Q: What is the target?

A: A YbaB/EbfC family nucleoid-associated protein from 16SrIV, possibly just one domain of it. The site is mostly helical, with hydrophobic side chains flanked by charged ones.

Q: Here is the target sequence: MDEEMIKKINKIRDNIDKAQKEIENKEFTCRKDNVFIVMRGTRKVVKIIIDAKEKEFINSLELIQKNLLLAMNDILEQIENTSKELFLNASEN

And the starting design, a 92-residue minibinder: MSLIERAERAIDKLEELANETKDPRGKRILLILREILKQFIYADLAQPYERRKEHHHHHHHHHHDHHHDDEEAEFLLDFVDRFIARFRRFLR

This is the structural model for those sequences.
């Protein structure tokens, strides 16, 4: 194998590895009404905040559950989309 | 499965994915990997007799001709296999 080709493969691998570490160290957030979630690119949940001060919120557990679900899925989608772009950009260079 | 057969299968997969891929960044890297594998097969796997005999002079620190050539082939094929698997997730 040509030495230049081996260097190219190693560069692509290193760029992809760097991109993976970048996404894993990145924090993603989402707010749905009074629900706020922070998650890392590893998909580890770092923080959940639920504002219990509003009267309607206190009386509607179902709404809280819905907003939690929406926020979790939104963040997981953010992570997936960011990972895709970082992977394609790292492969390009 | 032999390394040559494994490499030929990887080339077929890369061609299939490149034809299915609309993103030009993705298509370009798939075709680059395909060309790298083709050149590797011709240079290193399809001409093994001379390389096995004289391989030691190029990598004294590794000293085993068979291990060194196989290790390079396995490294490249492992990388390509992982790349294909990650790329296929984006096609869902």
């Amino acid at each position: 194998m040509d030495e230049e080709m081996i260097k190219k493969i190693n560069k692509i691998r290193d760029n992809i590895d760097k991109a993976q570490k970048e996404i894993e160290n990145k924090e993603f957030t989402c707010r749905k009404d009074n629900v706020f979630i922070v998650m890392r690119g590893t998909r580890k949940v770092v923080k959940i905040i639920i504002d219990a001060k509003e009267k309607e919120f206190i009386n509607s557990l179902e709404l809280i559950q819905k907003n939690l679900l929406l926020a979790m899925n939104d963040i997981l989608e953010q992570i997936e989309n960011t990972s895709k772009e970082l992977f394609l950009n790292a492969s390009e260079n | 499965m032999s390394l040559i057969e494994r490499a030929e299968r990887a080339i077929d997969k890369l061609e299939e994915l490149a034809n299915e891929t609309k993103d030009p960044r993705g298509k370009r890297i798939l075709l680059i990997l395909r060309e790298i594998l083709k050149q590797f097969i011709y240079a290193d796997l399809a001409q093994p007799y001379e390389r096995r005999k004289e391989h030691h002079h190029h990598h004294h620190h590794h000293h085993h001709d068979h291990h060194h050539d196989d290790e390079e082939a396995e490294f490249l094929l492992d990388f390509v296999d992982r790349f294909i698997a990650r790329f296929r997730r984006f096609l869902r």

How do they meet?

A: The binder's third helix lays phenylalanines against target Ile9, Ile12, Ile16 and Phe87. Its second helix reaches from target Met1 to the acidic Glu85 and Glu92. All structures and effects on binding described here come from computation, not experiment. Each variant is built on and compared with the best design so far, the incumbent.

Q: What does Arg25Met+Leu33Phe+Asp44Tyr do to the binder?

A: The predicted effect is strongly negative. Binder Arg25 forms a salt bridge with target Glu85 and a hydrogen bond with Asn89, Leu33 grazes target Ile9, and Asp44 hydrogen-bonds to the backbone of target Met1. The variant cannot be placed reliably, and no one replacement can be blamed from this alone.

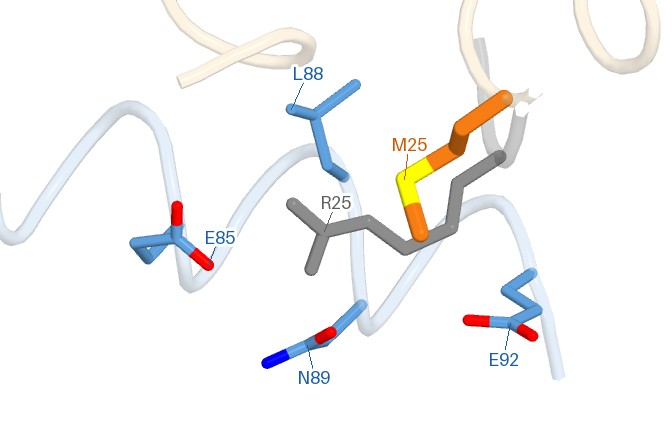
Arg25Met overlaid on the earlier pose near target Glu85, Leu88, Asn89 and Glu92, with the old side chain gray, the new one orange and target residues blue. In every panel, a dashed line is a polar contact in that particular model; a bond that most other predictions lack is treated as absent in the text.

Q: And Arg25Trp+Arg28Ala+Phe83Tyr?

A: It is far less likely to bind, by the model, and its position is uncertain. It removes the binder's salt bridges to target Glu85 and Glu92, and adds a hydroxyl where binder Phe83 meets target Ile16, Phe87 and Ser91. Any of these could contribute.

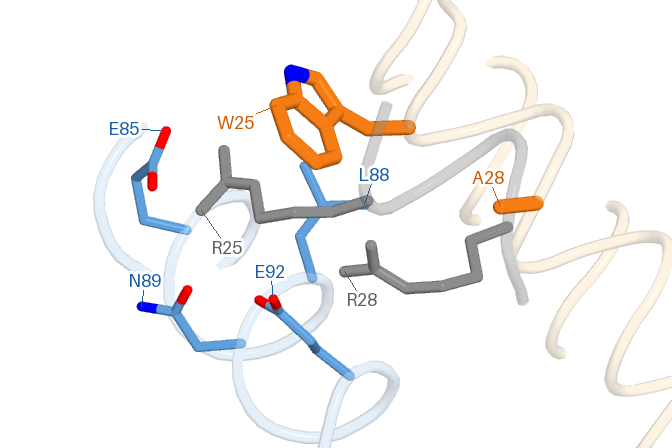
Arg25Trp and Arg28Ala overlaid on the earlier pose near target Glu85 and Glu92.

Q: What about Arg25Pro by itself?

A: It is predicted to bind much more weakly, with no dependable pose. Proline lacks the charge and reach that let arginine engage target Glu85, Leu88 and Asn89, and it may also disturb the binder's second helix.

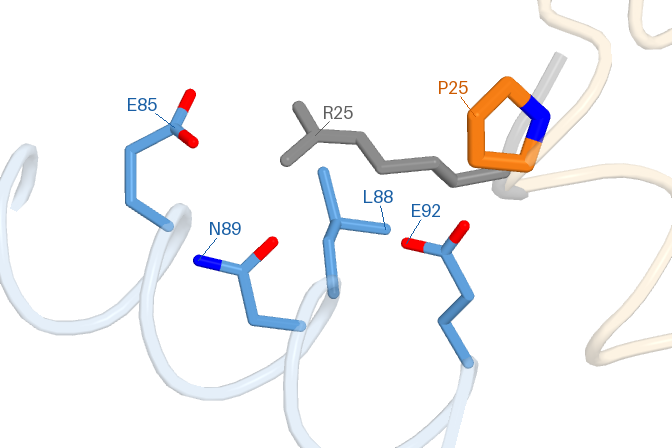
Arg25Pro overlaid on the earlier pose near target Glu85, Leu88 and Asn89.

Q: And Arg25Met alone?

A: This is expected to be a far weaker binder, again without a settled pose. Methionine suits a helix and could still lean on target Leu88, so the missing charge and hydrogen bonding probably matter. That fits every replacement of binder Arg25, and could be enough to explain the first variant.

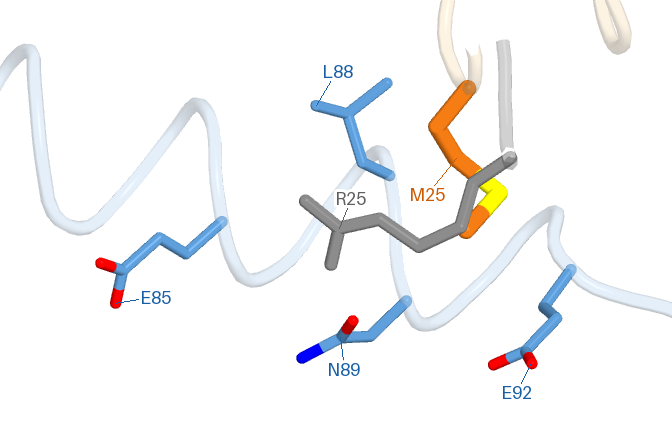
Arg25Met near target Glu85, Leu88, Asn89 and Glu92.

Q: How does Ile29His+Glu72Tyr+Phe90Val fare?

A: It is predicted to impair binding. In the incumbent, Ile29 rests against target Ser91, Glu72 brushes target Ile6, and Phe90 covers target Lys84 and Phe87. Valine may cover too little, but the pose is unresolved and the effects cannot be separated.

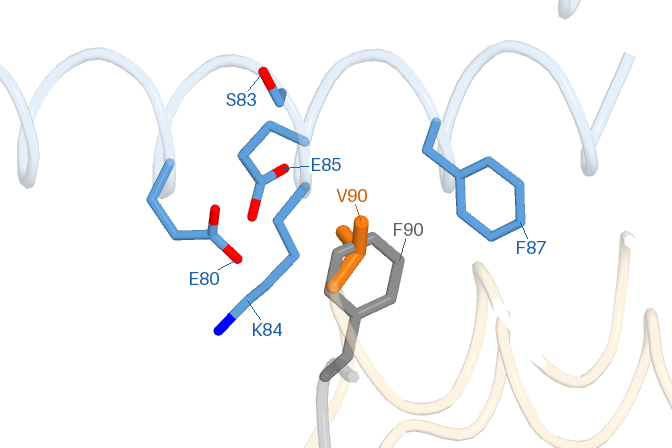
Phe90Val overlaid on the earlier pose near target Ser83, Lys84 and Phe87.

Q: What happens with Phe79Asp?

A: The model makes it much less likely to bind and finds no convincing placement. Binder Phe79 sits among target Ile9, Ile12, Arg13 and Ile16. Despite the nearby arginine, a short, charged side chain seems poorly suited to so hydrophobic a patch.

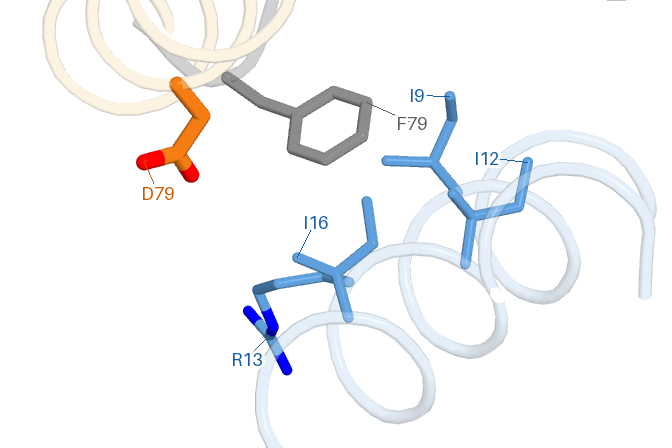
Phe79Asp overlaid on the earlier pose near target Ile9, Ile12, Arg13 and Ile16.

Q: And Leu76Phe?

A: The predicted effect is negative. Binder Leu76 lies against target Met1 and Ile9. A rigid ring may crowd that space, though the variant's pose is too uncertain to show it.

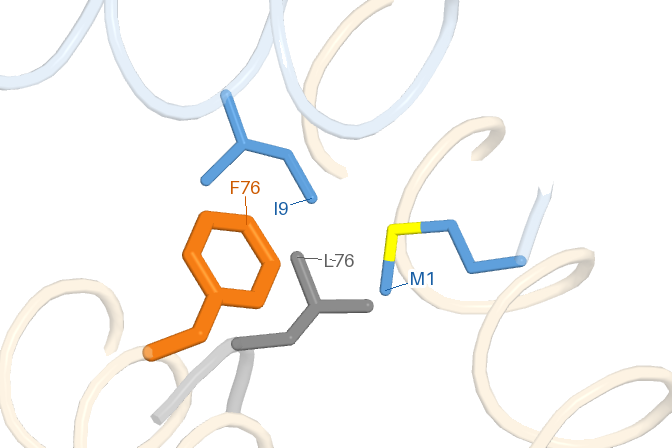
Leu76Phe near target Met1 and Ile9.

Q: What does Phe87Val do?

A: It is predicted to impair binding severely, leaving the pose in doubt. The binder's Phe87 contacts the target's own Phe87. Valine probably cannot reach as far, and it is also less favorable in a helix.

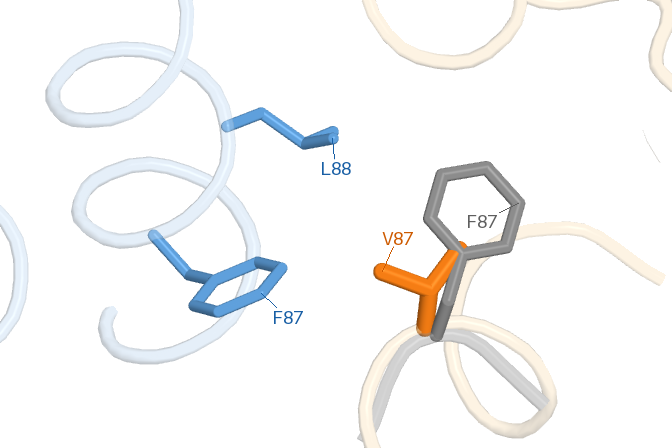
Binder Phe87Val near target Phe87 and Leu88.

Q: And Phe79Met?

A: A much weaker binder is expected, with no reliable placement. Methionine is hydrophobic, yet like aspartate it does not stand in for binder Phe79. The patch around target Ile9, Ile12 and Ile16 appears to need the ring's broad, rigid shape.

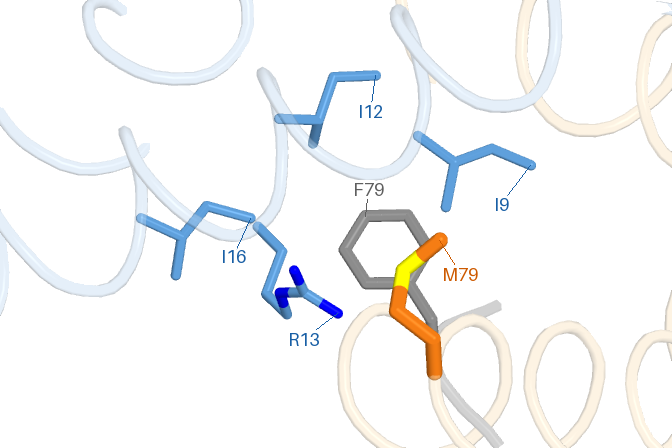
Phe79Met near target Ile9, Ile12, Arg13 and Ile16.

Q: What about Asp23Tyr+Leu33Met+Asp44Ala?

A: It is predicted to bind more weakly. Binder Asp23, in a loop, only skims target Leu88, as Leu33 does target Ile9. Alanine cannot make Asp44's side-chain hydrogen bond to target Met1, a possible cost, but the pose is uncertain and no replacement is isolated.

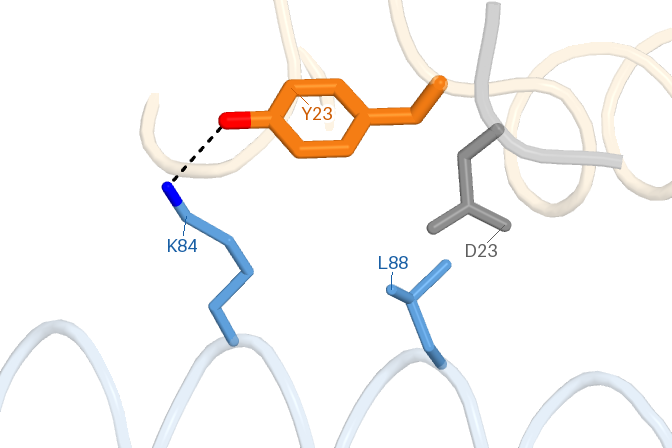
Asp23Tyr near target Lys84 and Leu88.

Q: And Phe40Ile?

A: Predicted binding is about unchanged, so the incumbent stays. Isoleucine keeps the contact with target Met1, suggesting that a ring is unnecessary here. Binder Phe75 loses target Ile9 and binder Phe79 loses target Ile12, without evident cost.

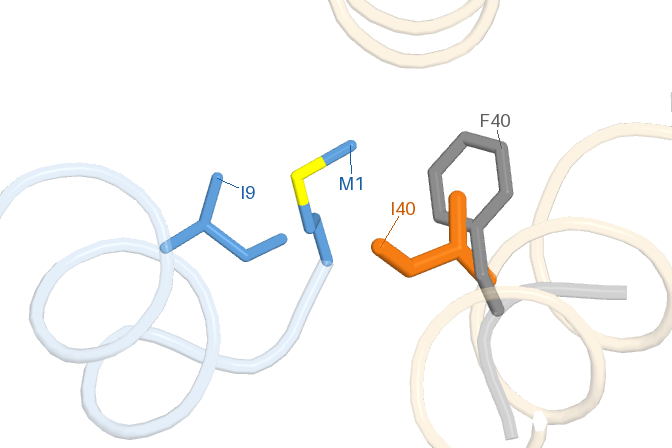
Phe40Ile near target Met1 and Ile9.

Q: How about Ile29Phe+Gln39Leu+Phe83Leu?

A: The predicted effect is heavily negative, and no clear pose emerges. Binder Ile29 meets target Ser91, Gln39 meets target Met5, and Phe83 spans target Ile16, Phe87 and Ser91. Crowding at position 29 or lost coverage at 83 is plausible, but neither is established.

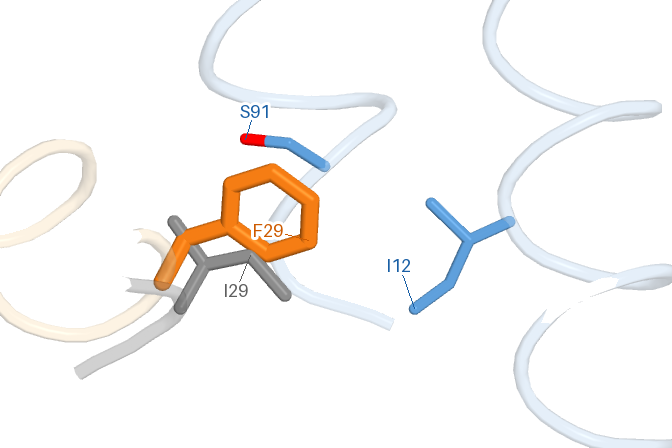
Ile29Phe near target Ile12 and Ser91.

Q: What does Glu72His do?

A: It is predicted to bind much more tightly and becomes the incumbent. Where glutamate only brushed target Ile6, histidine lies against both Met1 and Ile6. Its ring probably suits those nonpolar side chains, and losing a negative charge near the target's acidic N-terminal stretch may help.

Elsewhere, binder Phe75 gains target Ile6, Arg86 gains target Ile16, and Arg25's contact with target Glu92 becomes a salt bridge. Binder Ile36 lets go of target Met5 and Ile9.

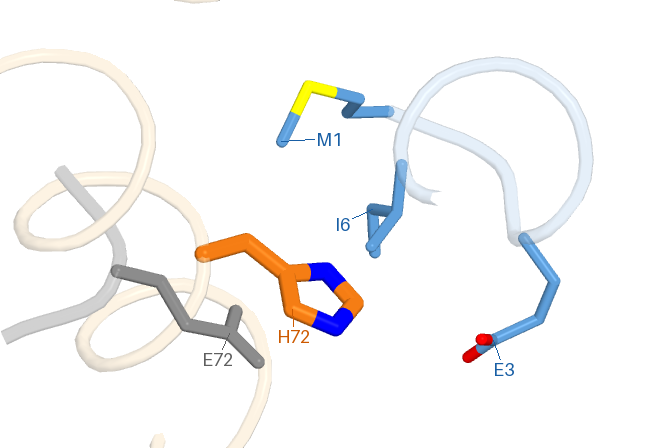
Glu72His near target Met1, Glu3 and Ile6.

Q: With His72 in place, what about Arg86Met+Phe87Val+Phe90Thr?

A: By the model, it is far less likely to bind, and its placement is unclear. All these binder positions touch target Phe87, and Arg86 also forms a salt bridge with target Asp17. Phe87Val alone was already very costly, so little can be said about the others.

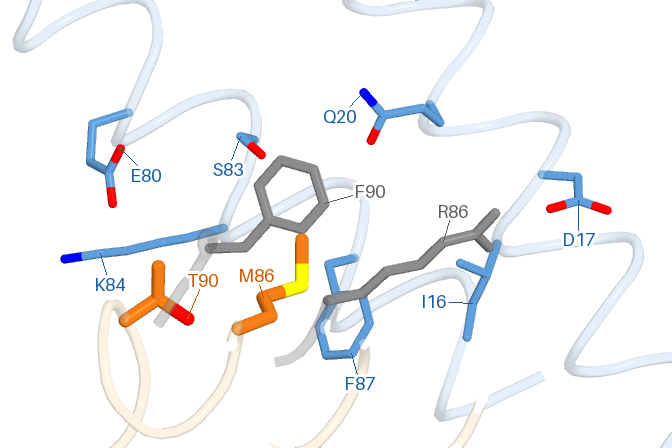
Arg86Met and Phe90Thr near target Ile16, Asp17, Ser83 and Phe87.

Q: And Phe40Tyr+Asp44Glu+Phe75Leu?

A: This is expected to be a weaker binder. Tyr40 leaves target Met1 and only grazes Met5, while Glu44 loses the hydrogen bond to Met1's backbone. Leu75 just reaches target Arg13, whereas phenylalanine covered Ile6, Ile9 and Asn10.

Binder His72 also loses target Met1, and Arg25 loses its salt bridge to target Glu92, although Ile36 regains target Met5 and Ile9. A looser hold on the target's N-terminus is a plausible shared cause.

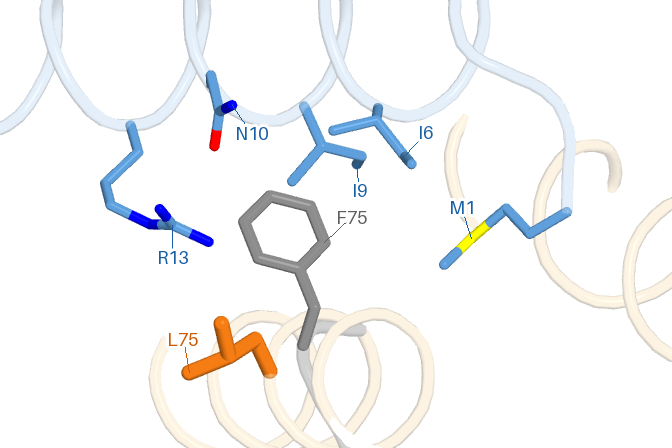
Phe75Leu near target Ile6, Ile9, Asn10 and Arg13.

Q: What about Arg9Lys+Leu33Phe+Arg82Asp?

A: The predicted effect is positive, and all three replacements are carried forward. Binder positions 9 and 82 make no lasting contact with the target before or after. Phe33 lightly touches target Ile12, where leucine had no stable contact. That hardly explains the gain, and none of the three can be credited alone.

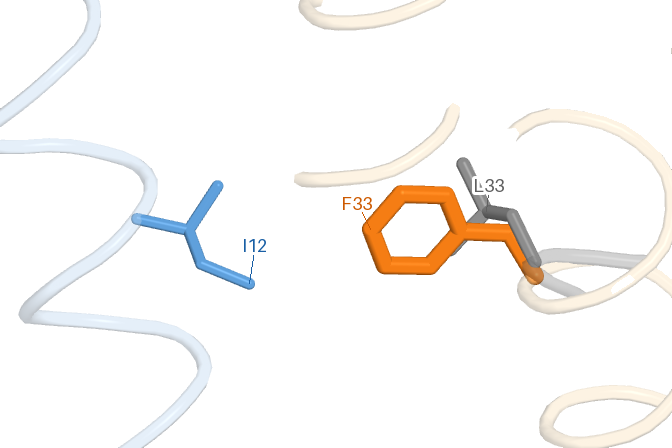
Leu33Phe near target Ile12.

Q: And Leu91Val?

A: It is predicted to improve binding and takes over as incumbent. In the binder's C-terminal loop, valine keeps leucine's contacts with target Phe87 and Leu88 and adds Lys84. Binder Arg89 gains a salt bridge with target Glu24, and binder Arg92 settles against target Glu80. The shorter side chain may let this end sit closer.

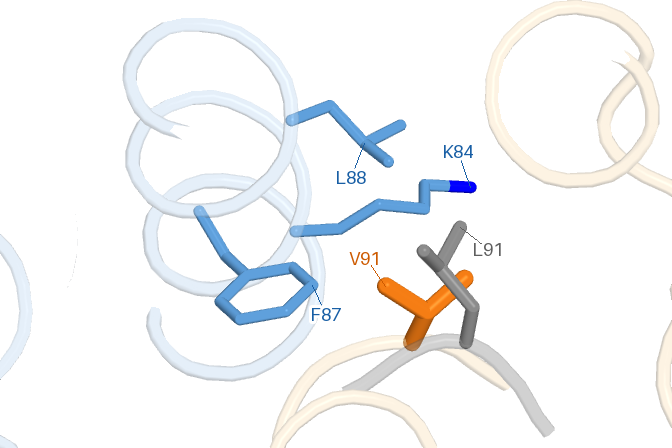
Leu91Val near target Lys84, Phe87 and Leu88.

Q: What does Ala43Lys do?

A: The predicted effect is roughly neutral, and the replacement is not kept. Neither side chain engages the target consistently from this spot on the second helix, so the added charge apparently finds no partner there.

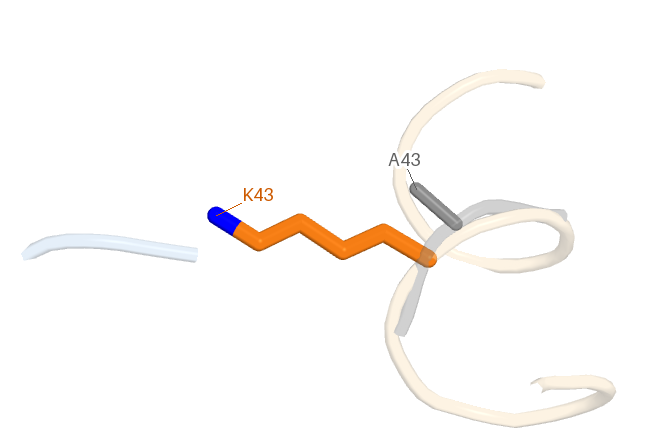
Ala43Lys, with no target residue close enough to draw.

Q: How does Phe79Thr+Phe87Pro+Arg92Lys fare?

A: It is predicted to bind far more weakly, with no trustworthy pose. It removes the binder's rings facing target Ile9, Ile12 and Phe87, puts proline in a helix, and alters the residue beside target Glu80. The earlier single replacements at binder positions 79 and 87 make those the likely causes.

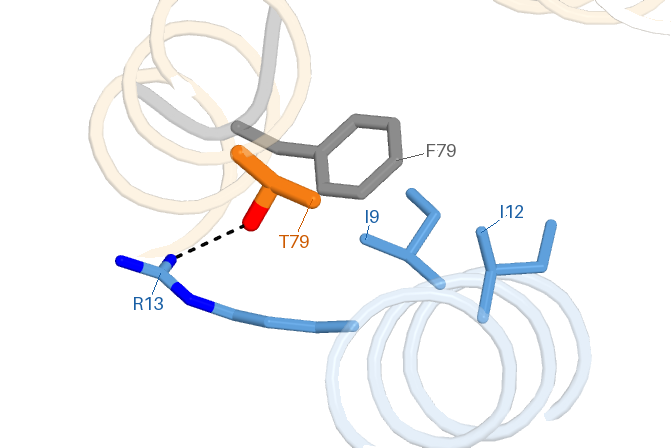
Phe79Thr near target Ile9, Ile12 and Arg13.

Q: Which design comes out best overall?

A: The one carrying Arg9Lys+Leu33Phe+Glu72His+Arg82Asp+Leu91Val. It is expected to be a far stronger binder than the starting design, and its interface is modelled with confidence.

Its sequence is: MSLIERAEKAIDKLEELANETKDPRGKRILLIFREILKQFIYADLAQPYERRKEHHHHHHHHHHDHHHDDEHAEFLLDFVDDFIARFRRFVR

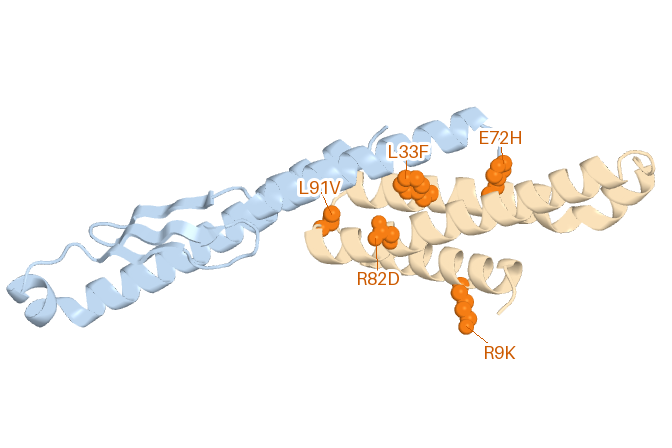
The final complex, with the target pale blue, the binder pale orange and side chains that differ from the start as orange spheres.

Q: So what does this target want from a binder?

A: The predictions favor phenylalanine at binder position 79, against target Ile9, Ile12 and Arg13, and at 87, against target Phe87. They also favor arginine at 25, pairing with target Glu85 and Glu92. At the ends of the interface, they prefer histidine at 72 over target Met1 and Ile6, and a compact valine at 91 beside target Lys84, Phe87 and Leu88.

Binder Phe75, Phe83 and Phe90 extend the hydrophobic face, Arg86 pairs with target Asp17, and Asp44 holds the backbone of target Met1, though these were changed only in combinations. Position 40 tolerates isoleucine and 43 tolerates lysine. By the model, the things to avoid are removing the charge at 25, giving up the rings at 79 or 87, and enlarging Leu76 to phenylalanine.